# What the FeoA-family surface asks of a nanobody

The nanobody covers one face of a small bacterial protein, a FeoA family member from Spirochaetaceae. That face is mostly strand, with greasy side chains in the middle, charged ones around them and a few loop residues at the edge. FeoA proteins are associated with bacterial uptake of ferrous iron. No binding has been measured here: every structure and every outcome below is computed.

Target sequence: MCTLDRLSAGCRGVIDSLQGGNGFISRVSAIGFTPDTVVTMVSRRGRGPVLVWLRDSEVALGRGEAAKITVREVL

Starting binder sequence: QVQLVESGGGLVQAGGSLRLSCAASGSTLNIYIMGWYRQAPGKQREVVATSDYDGVTIYADSVKGRFTISRDNDKNTVDLQMNNLKPEDTADYYCRAYQLRSDYDLDDYWGQGTQVTVSS

Co-folded model of the target and the binder:
Amino acid sequence: MCTLDRLSAGCRGVIDSLQGGNGFISRVSAIGFTPDTVVTMVSRRGRGPVLVWLRDSEVALGRGEAAKITVREVL
Amino acid sequence: QVQLVESGGGLVQAGGSLRLSCAASGSTLNIYIMGWYRQAPGKQREVVATSDYDGVTIYADSVKGRFTISRDNDKNTVDLQMNNLKPEDTADYYCRAYQLRSDYDLDDYWGQGTQVTVSS
């Protein structure tokens, strides 16, 4: 278990839970960040946003936003 | 602003190899996340391989072990070496350059594509 921002580049995670206010949760859920969805970390560099694969799409998230999404790492 | 031009596609027998190249102009590739994508007739475009700023590479499961993405910052190119090709690799292959500028502000550029046909 880790937050999405800490998932190593190249690794996959399964979304476990979302934390934060209702506005944040509604918005990222509409993009596809929902429980049991697989996400792959593409790039996390410096203090800038992260890029992830979410199904067949690429999504950029702020580092603070990614820290509110808990994932189960896939071996 | 950034232009990407793919080359190296063609017809090849199953088990053969091809090397695709993507030449960039208008900016250096070292500030972009680079990727190769493909689209077979009647199917959705799918990601094949990506290479981030630090050279971390990710491959689709269907190509892992057979394809290799690589960058050449001196030539300003990104290549896809495709080995042990199969008929199911037949598709248009596209190069993409992706830059994260801020949380929600990004550059996204695509090449025109190059056709790969693998005959059995």

Residues are numbered sequentially along each chain shown, so antibody numbering schemes don't apply.

On the target, V42, L51 and W53 form the greasy centre, R45 and E58 supply opposite charges, and A9, G10 and P49 lie around them. In the starting binder, I33 (CDR1) packs against S43 and L51, while I58 (CDR2) covers G10, T40, V42 and W53. Y98 and L100 (CDR3) also reach L51. D54 pairs with the target's R45, and R96 with its E58. From the framework, Y37 hydrogen-bonds to E58, V47 rests on W53 and D61 pairs with R12.

## Step 1: Y53->E

Y53 sits in CDR2 of the binder, with its ring against the target's R45. The mutation swaps that ring for a shorter, negatively charged side chain.

The thing to know about Y53->E is that it is predicted to weaken the interaction with the target. The starting design remains the working design. The model gives no reliable placement for the variant, so E53's contacts can't be read. Losing the aromatic surface over R45 may cost more than the added charge returns.

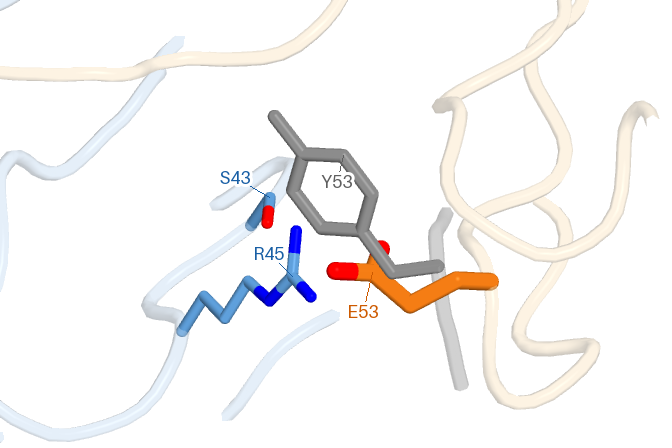
Y53->E with the old side chain in gray, the new one in orange and target residues S43 and R45 in blue. Throughout, dashed lines are the polar contacts of just the one model drawn; the text follows the consensus of the predictions, so the two can differ.

## Step 2: T50->D, V56->I and Y104->F

Three mutations arrive together. In CDR2, T50 lies against the target's W53 and V56 against its A9. In CDR3, Y104 packs on E65 and hydrogen-bonds to it.

Model says this trio weakens the interface with the target, and none of it is kept. The variant has no dependable pose, and the three effects can't be separated. One plausible contributor is F104, which lacks the hydroxyl that Y104 could offer to E65.

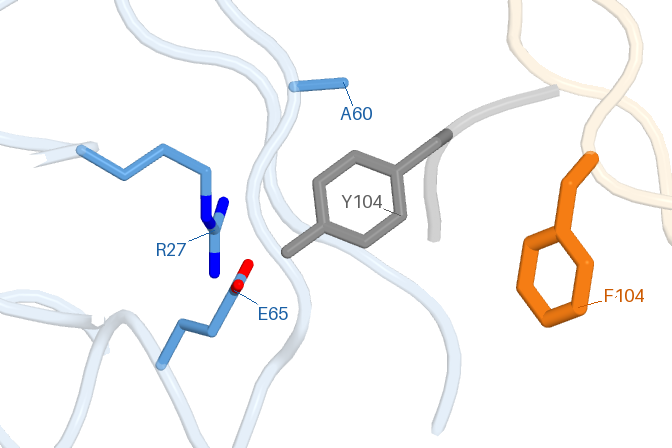
Y104->F near target residues R27, A60 and E65, with the variant laid onto the earlier design's pose.

## Step 3: D52->A, I58->P and Y98->F

D52 (CDR2) only grazes the target's A9, V42 and S43. I58, also in CDR2, covers G10, T40, V42 and W53, and Y98 in CDR3 packs on L51.

D52->A, I58->P and Y98->F on the target: probable improvement, and a large one. All three carry forward into the working design. A52 now packs on V42, P58 keeps V42 and W53 but gives up G10 and T40, and F98 stays on L51. Nearby, T50 trades its packing on W53 for a hydrogen bond to E58, and V56 gains G10 and V42. The D61 pairing with R12 disappears. Removing a charge beside greasy V42 may help, but the trio shares the credit.

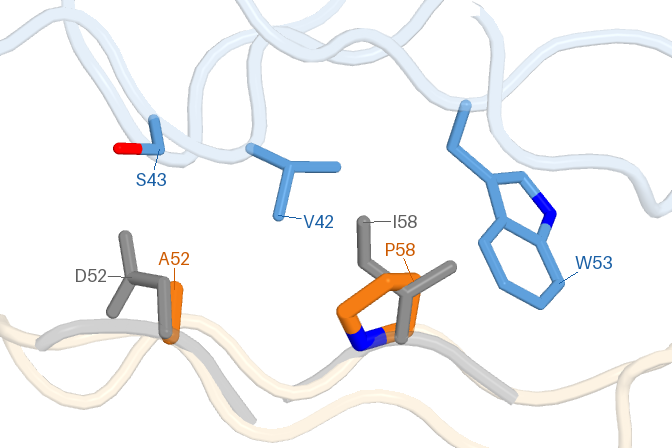
I58->P and D52->A near target residues V42, S43 and W53, with the old binder laid onto the new pose.

## Step 4: F98->N

F98, in CDR3, packs its ring on the target's L51. Asparagine is smaller and polar.

Next to the working design, the F98->N variant is predicted to bind the target much worse, so F98 stays. No trustworthy pose emerges for N98. The likely reason is polarity: an amide is a poor substitute for an aromatic ring against leucine.

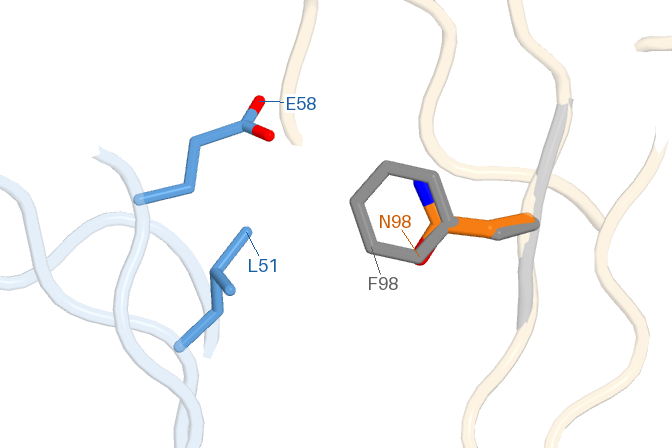
F98->N near target residues L51 and E58, with the variant laid onto the earlier design's pose.

## Step 5: A52->F

A52 is a small CDR2 residue packed on the target's V42. Phenylalanine keeps the greasy character but adds a whole ring.

Predicted affinity class for A52->F: badly compromised. The working design keeps A52. The model can't settle the variant on the target with any confidence. Size is the probable problem, since there may be little room for a ring this close to V42.

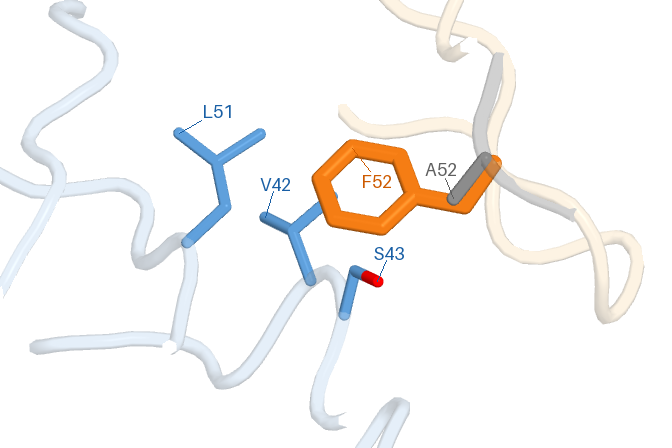
A52->F near target residues V42, S43 and L51, with the variant laid onto the earlier design's pose.

## Step 6: P58->V

P58, in CDR2, packs on the target's V42 and W53. Valine is similar in size and equally greasy, but lacks proline's ring.

Following P58->V, this binder is expected to bind the target more weakly, and P58 is retained. V58 still packs on V42 and W53, so the contacts don't explain the loss. Proline's stiffening of the loop is a possible factor, though nothing here demonstrates it.

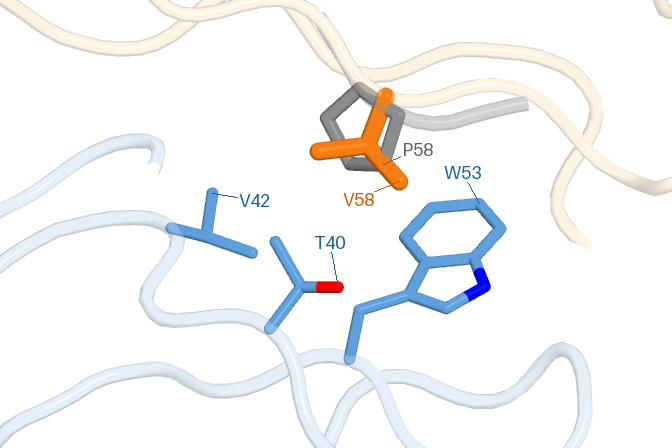
P58->V near target residues T40, V42 and W53.

## Step 7: I33->L, V56->W and R101->Y

I33 (CDR1) packs on the target's L51. V56 (CDR2) touches A9, G10 and V42, while R101 (CDR3) only skims P49.

The thing to know about this trio is that it is predicted to weaken the interaction with the target severely. The working design is unchanged. None of the new side chains has a dependable position. Tryptophan's bulk at position 56 is a reasonable suspect, but the bundle can't prove it.

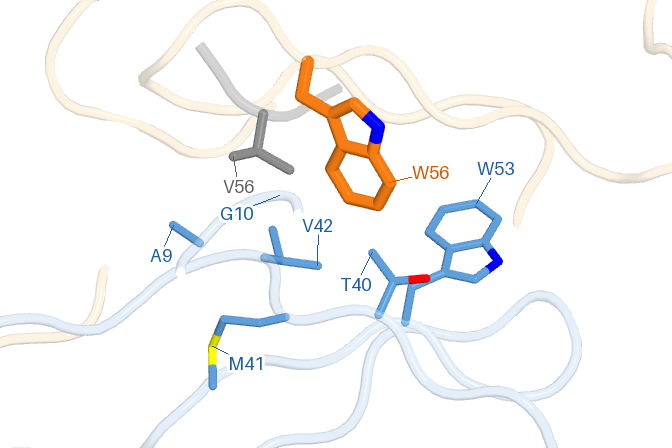
V56->W near target residues A9, G10, T40, M41, V42 and W53.

## Step 8: I31->F, L100->V and S102->T

I31 (CDR1) lies at the fringe near the target's R45. In CDR3, L100 packs on P49 and L51, and S102 just reaches P49.

Model says these three together weaken the interface with the target, and they are set aside. F31 finds no steady contact, V100 still packs on P49 and L51, and T102 now packs on P49. The contact list therefore looks no poorer. Valine may fill the space less fully than leucine, but the cause can't be pinned to one change.

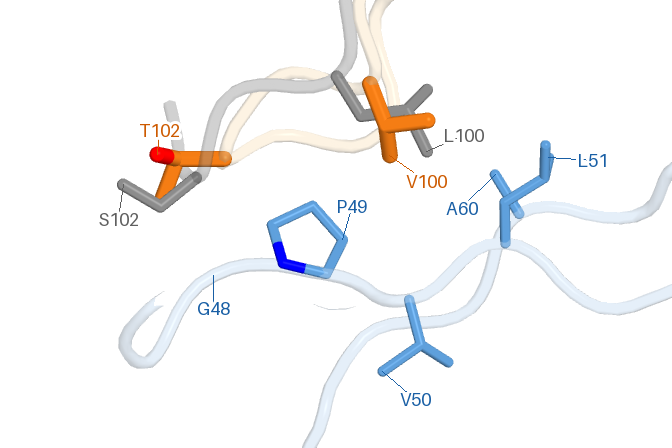
L100->V and S102->T near target residues G48, P49, V50, L51 and A60.

## Step 9: V56->L

Here position 56 changes alone. V56 packs on the target's A9, G10 and V42, and leucine is one carbon longer.

V56->L on the target: probable impairment, and a large one. V56 stays in the working design. No convincing pose is found for L56. The space beside A9 and G10 is probably too tight for the longer side chain.

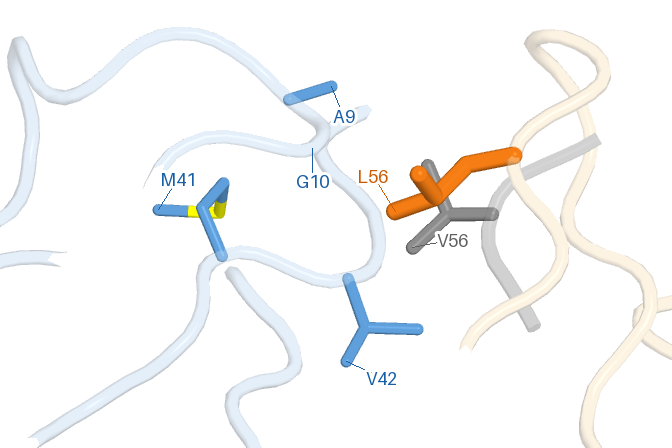
V56->L near target residues A9, G10, M41 and V42.

## Step 10: R101->V

R101, in CDR3, only brushes the target's P49. Valine removes both its length and its positive charge.

Next to the working design, the R101->V variant is predicted to bind the target about equally well. With nothing gained, R101 remains. V101 makes no steady contact, which suggests that the arginine was contributing little here.

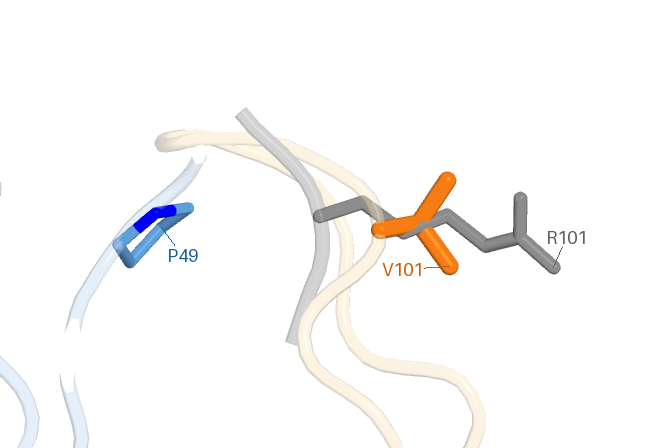
R101->V near target residue P49.

## Step 11: A52->S

A52 packs on the target's V42. Serine is nearly as small but carries a hydroxyl.

Predicted affinity class for A52->S: improved. S52 joins the working design. It still packs on V42, and its side chain now hydrogen-bonds to the V42 backbone. That added polar contact, gained with little extra bulk, is the likely reason.

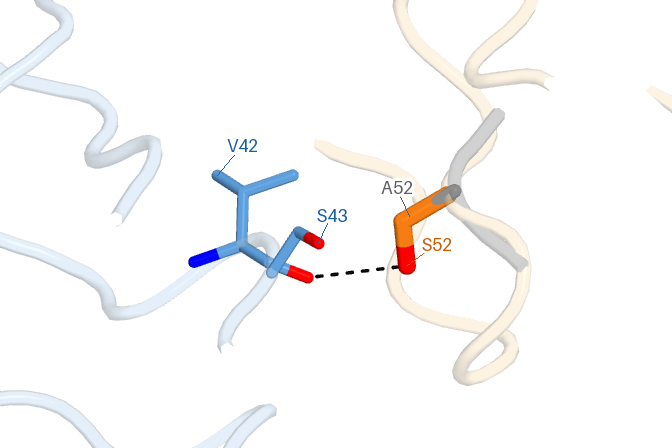
A52->S near target residues V42 and S43.

## Step 12: V56->I, Y59->F and D103->N

V56 packs on the target's A9, G10 and V42. Y59, also in CDR2, lightly touches W53 and D56, and D103 in CDR3 lies near P49 and G62.

Following these three mutations, this binder is expected to bind the target more weakly. None is adopted. I56 and F59 keep the contacts of the residues they replace, while N103 loses its slight touch. That small change hardly explains the result, and the bundle doesn't reveal which mutation matters.

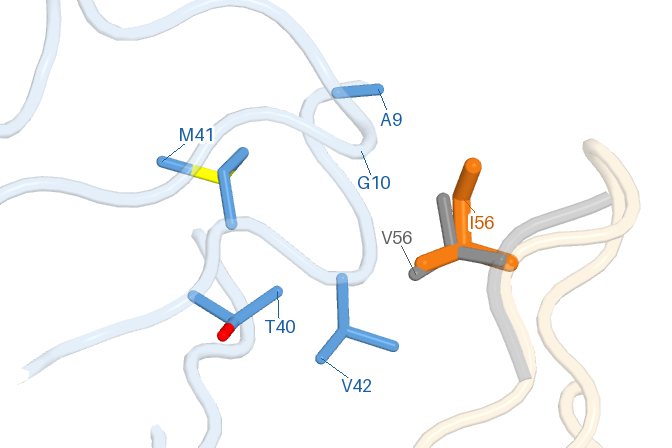
V56->I near target residues A9, G10, T40, M41 and V42.

## Step 13: Y59->F

Y59->F now appears by itself. The tyrosine has only light contact with the target's W53 and D56, and the mutation removes just its hydroxyl.

The thing to know about Y59->F is that it is predicted to leave the interaction with the target essentially alone. Y59 stays. F59 makes the same light contacts, so the hydroxyl seems dispensable. Y59->F is thus unlikely to explain the loss in Step 12 on its own.

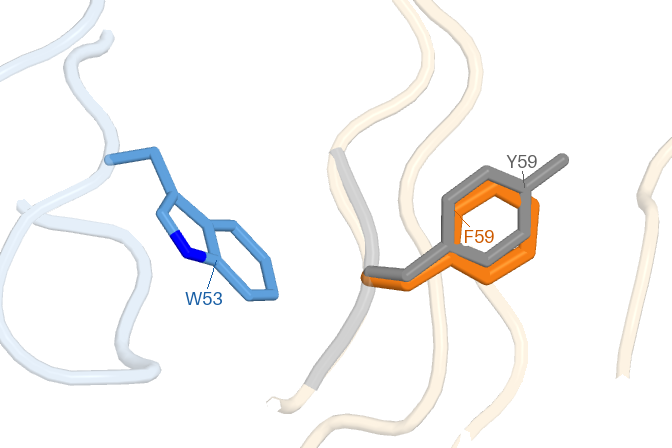
Y59->F near target residue W53.

## Step 14: Y53->E

The mutation from Step 1 returns in a changed CDR2. Y53 now hydrogen-bonds to the target's S43 as well as packing on R45.

Model says Y53->E strengthens the interface with the target, and E53 enters the working design. It keeps both the hydrogen bond to S43 and the packing on R45. A negative charge beside arginine is a sensible reason for the gain. Since the same swap looked unfavorable in the starting design, the benefit seems to depend on the surrounding residues.

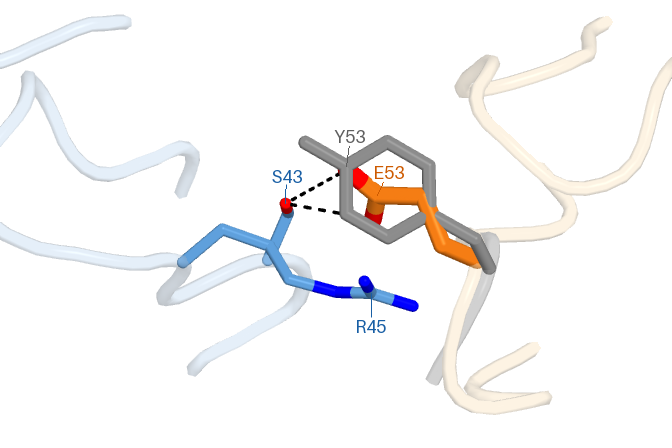
Y53->E near target residues S43 and R45, in the updated binder.

## Step 15: I33->V, S52->Y and L100->A

I33 packs on the target's S43 and L51. S52 packs on V42 and hydrogen-bonds to its backbone, and L100 packs on P49, L51 and A60.

I33->V, S52->Y and L100->A on the target: probable impairment, and a large one. The working design keeps all three original residues. The variant has no pose worth interpreting. Two greasy side chains shrink while a small one becomes bulky, and either kind of change could contribute.

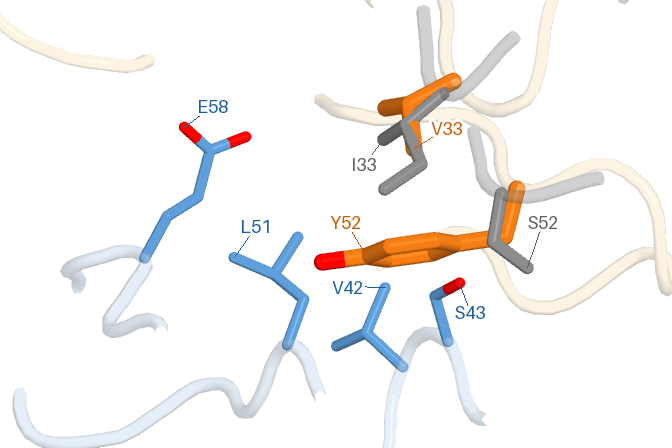
S52->Y and I33->V near target residues V42, S43, L51 and E58, with the variant laid onto the earlier design's pose.

## Step 16: S102->D

S102, in CDR3, lies at the edge of the interface and barely meets the target's P49. Aspartate adds a negative charge.

Next to the working design, the S102->D variant is predicted to bind the target about equally well, and S102 is kept. D102 only grazes G48 and P49. The charge probably has no strong partner there.

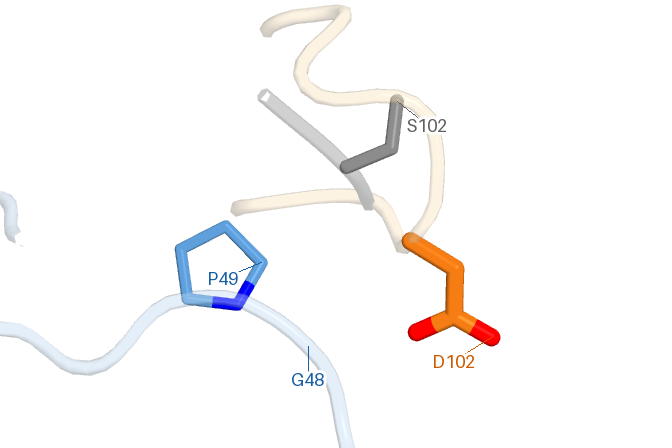
S102->D near target residues G48 and P49.

## Step 17: R101->Y

R101 has slight contact with the target's G48 and P49. Tyrosine replaces its charge with an aromatic ring.

Predicted affinity class for R101->Y: essentially unaltered. R101 stays. Y101 has the same slight contact with G48 and P49, which fits a position at the margin of the interface.

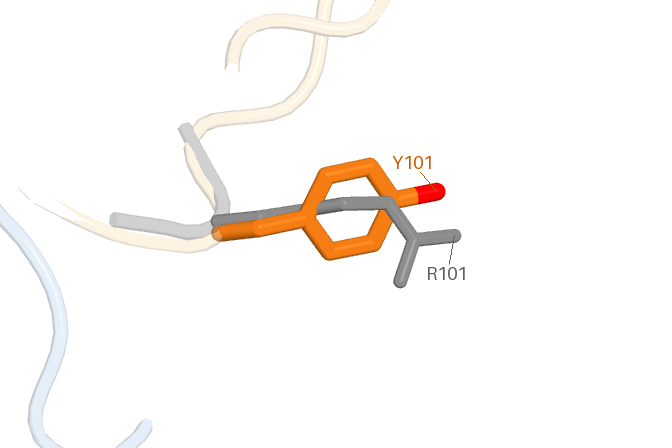
R101->Y, with no target residue close enough to be drawn.

## Step 18: D54->N

D54, in CDR2, forms a salt bridge with the target's R45. Asparagine has a similar shape but no charge.

Following D54->N, this binder is expected to bind the target about as strongly as before, so D54 remains. N54 loses the salt bridge, but packs on A9 and hydrogen-bonds through its side chain to the R44 backbone. These new contacts may offset the lost charge pair.

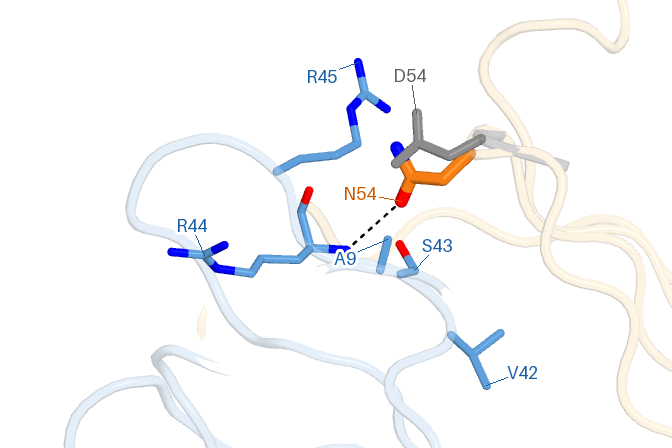
D54->N near target residues A9, V42, S43, R44 and R45.

## The final design

The best design overall is the one reached at Step 14. It differs from the start by D52->S, Y53->E, I58->P and Y98->F, and is predicted to bind far better than the start, with a confident modelled interface.

Final binder sequence: QVQLVESGGGLVQAGGSLRLSCAASGSTLNIYIMGWYRQAPGKQREVVATSSEDGVTPYADSVKGRFTISRDNDKNTVDLQMNNLKPEDTADYYCRAFQLRSDYDLDDYWGQGTQVTVSS

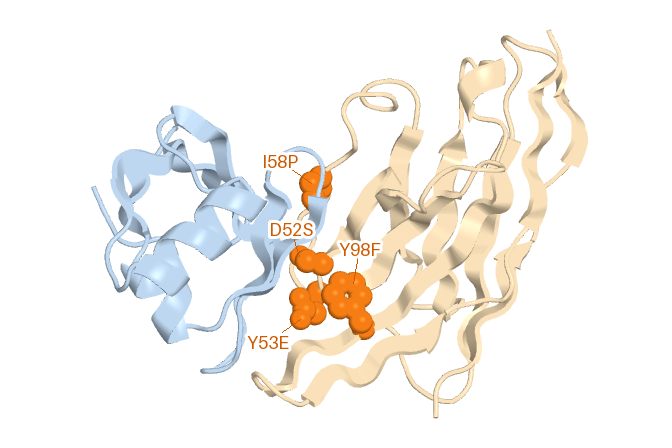
The whole final complex, with the target in pale blue, the binder in pale orange and the side chains that differ from the start as orange spheres.

## What this target wants from a binder

The predictions favor a close-fitting CDR2 over the target's V42. Position 52 suits a small side chain, best of all serine, which also bonds to the V42 backbone; phenylalanine there is strongly disfavored. Position 56 favors valine. Leucine alone costs a great deal, and isoleucine and tryptophan appear only in bundles that also lose. At 58, proline is preferred to valine, for reasons the contacts don't show.

Around L51, the predictions favor greasy side chains. Phenylalanine suits position 98, and polar asparagine does not. Keeping I33 and L100 looks prudent, although their replacements were only tried alongside other mutations.

Charge should answer charge. R96 pairs with the target's E58, and glutamate at 53 suits R45 in the final setting, though not in the starting one. At 54, aspartate and asparagine are predicted to serve equally well. D61 lies close to the target's D56, a like-charge contact that remains unexplored.

Positions 59, 101 and 102 tolerate the single changes tried, so they offer freedom more than affinity. What to avoid is extra bulk at 52 or 56 and polarity at 98. Any mutation carried into a new background deserves a fresh look, as position 53 shows.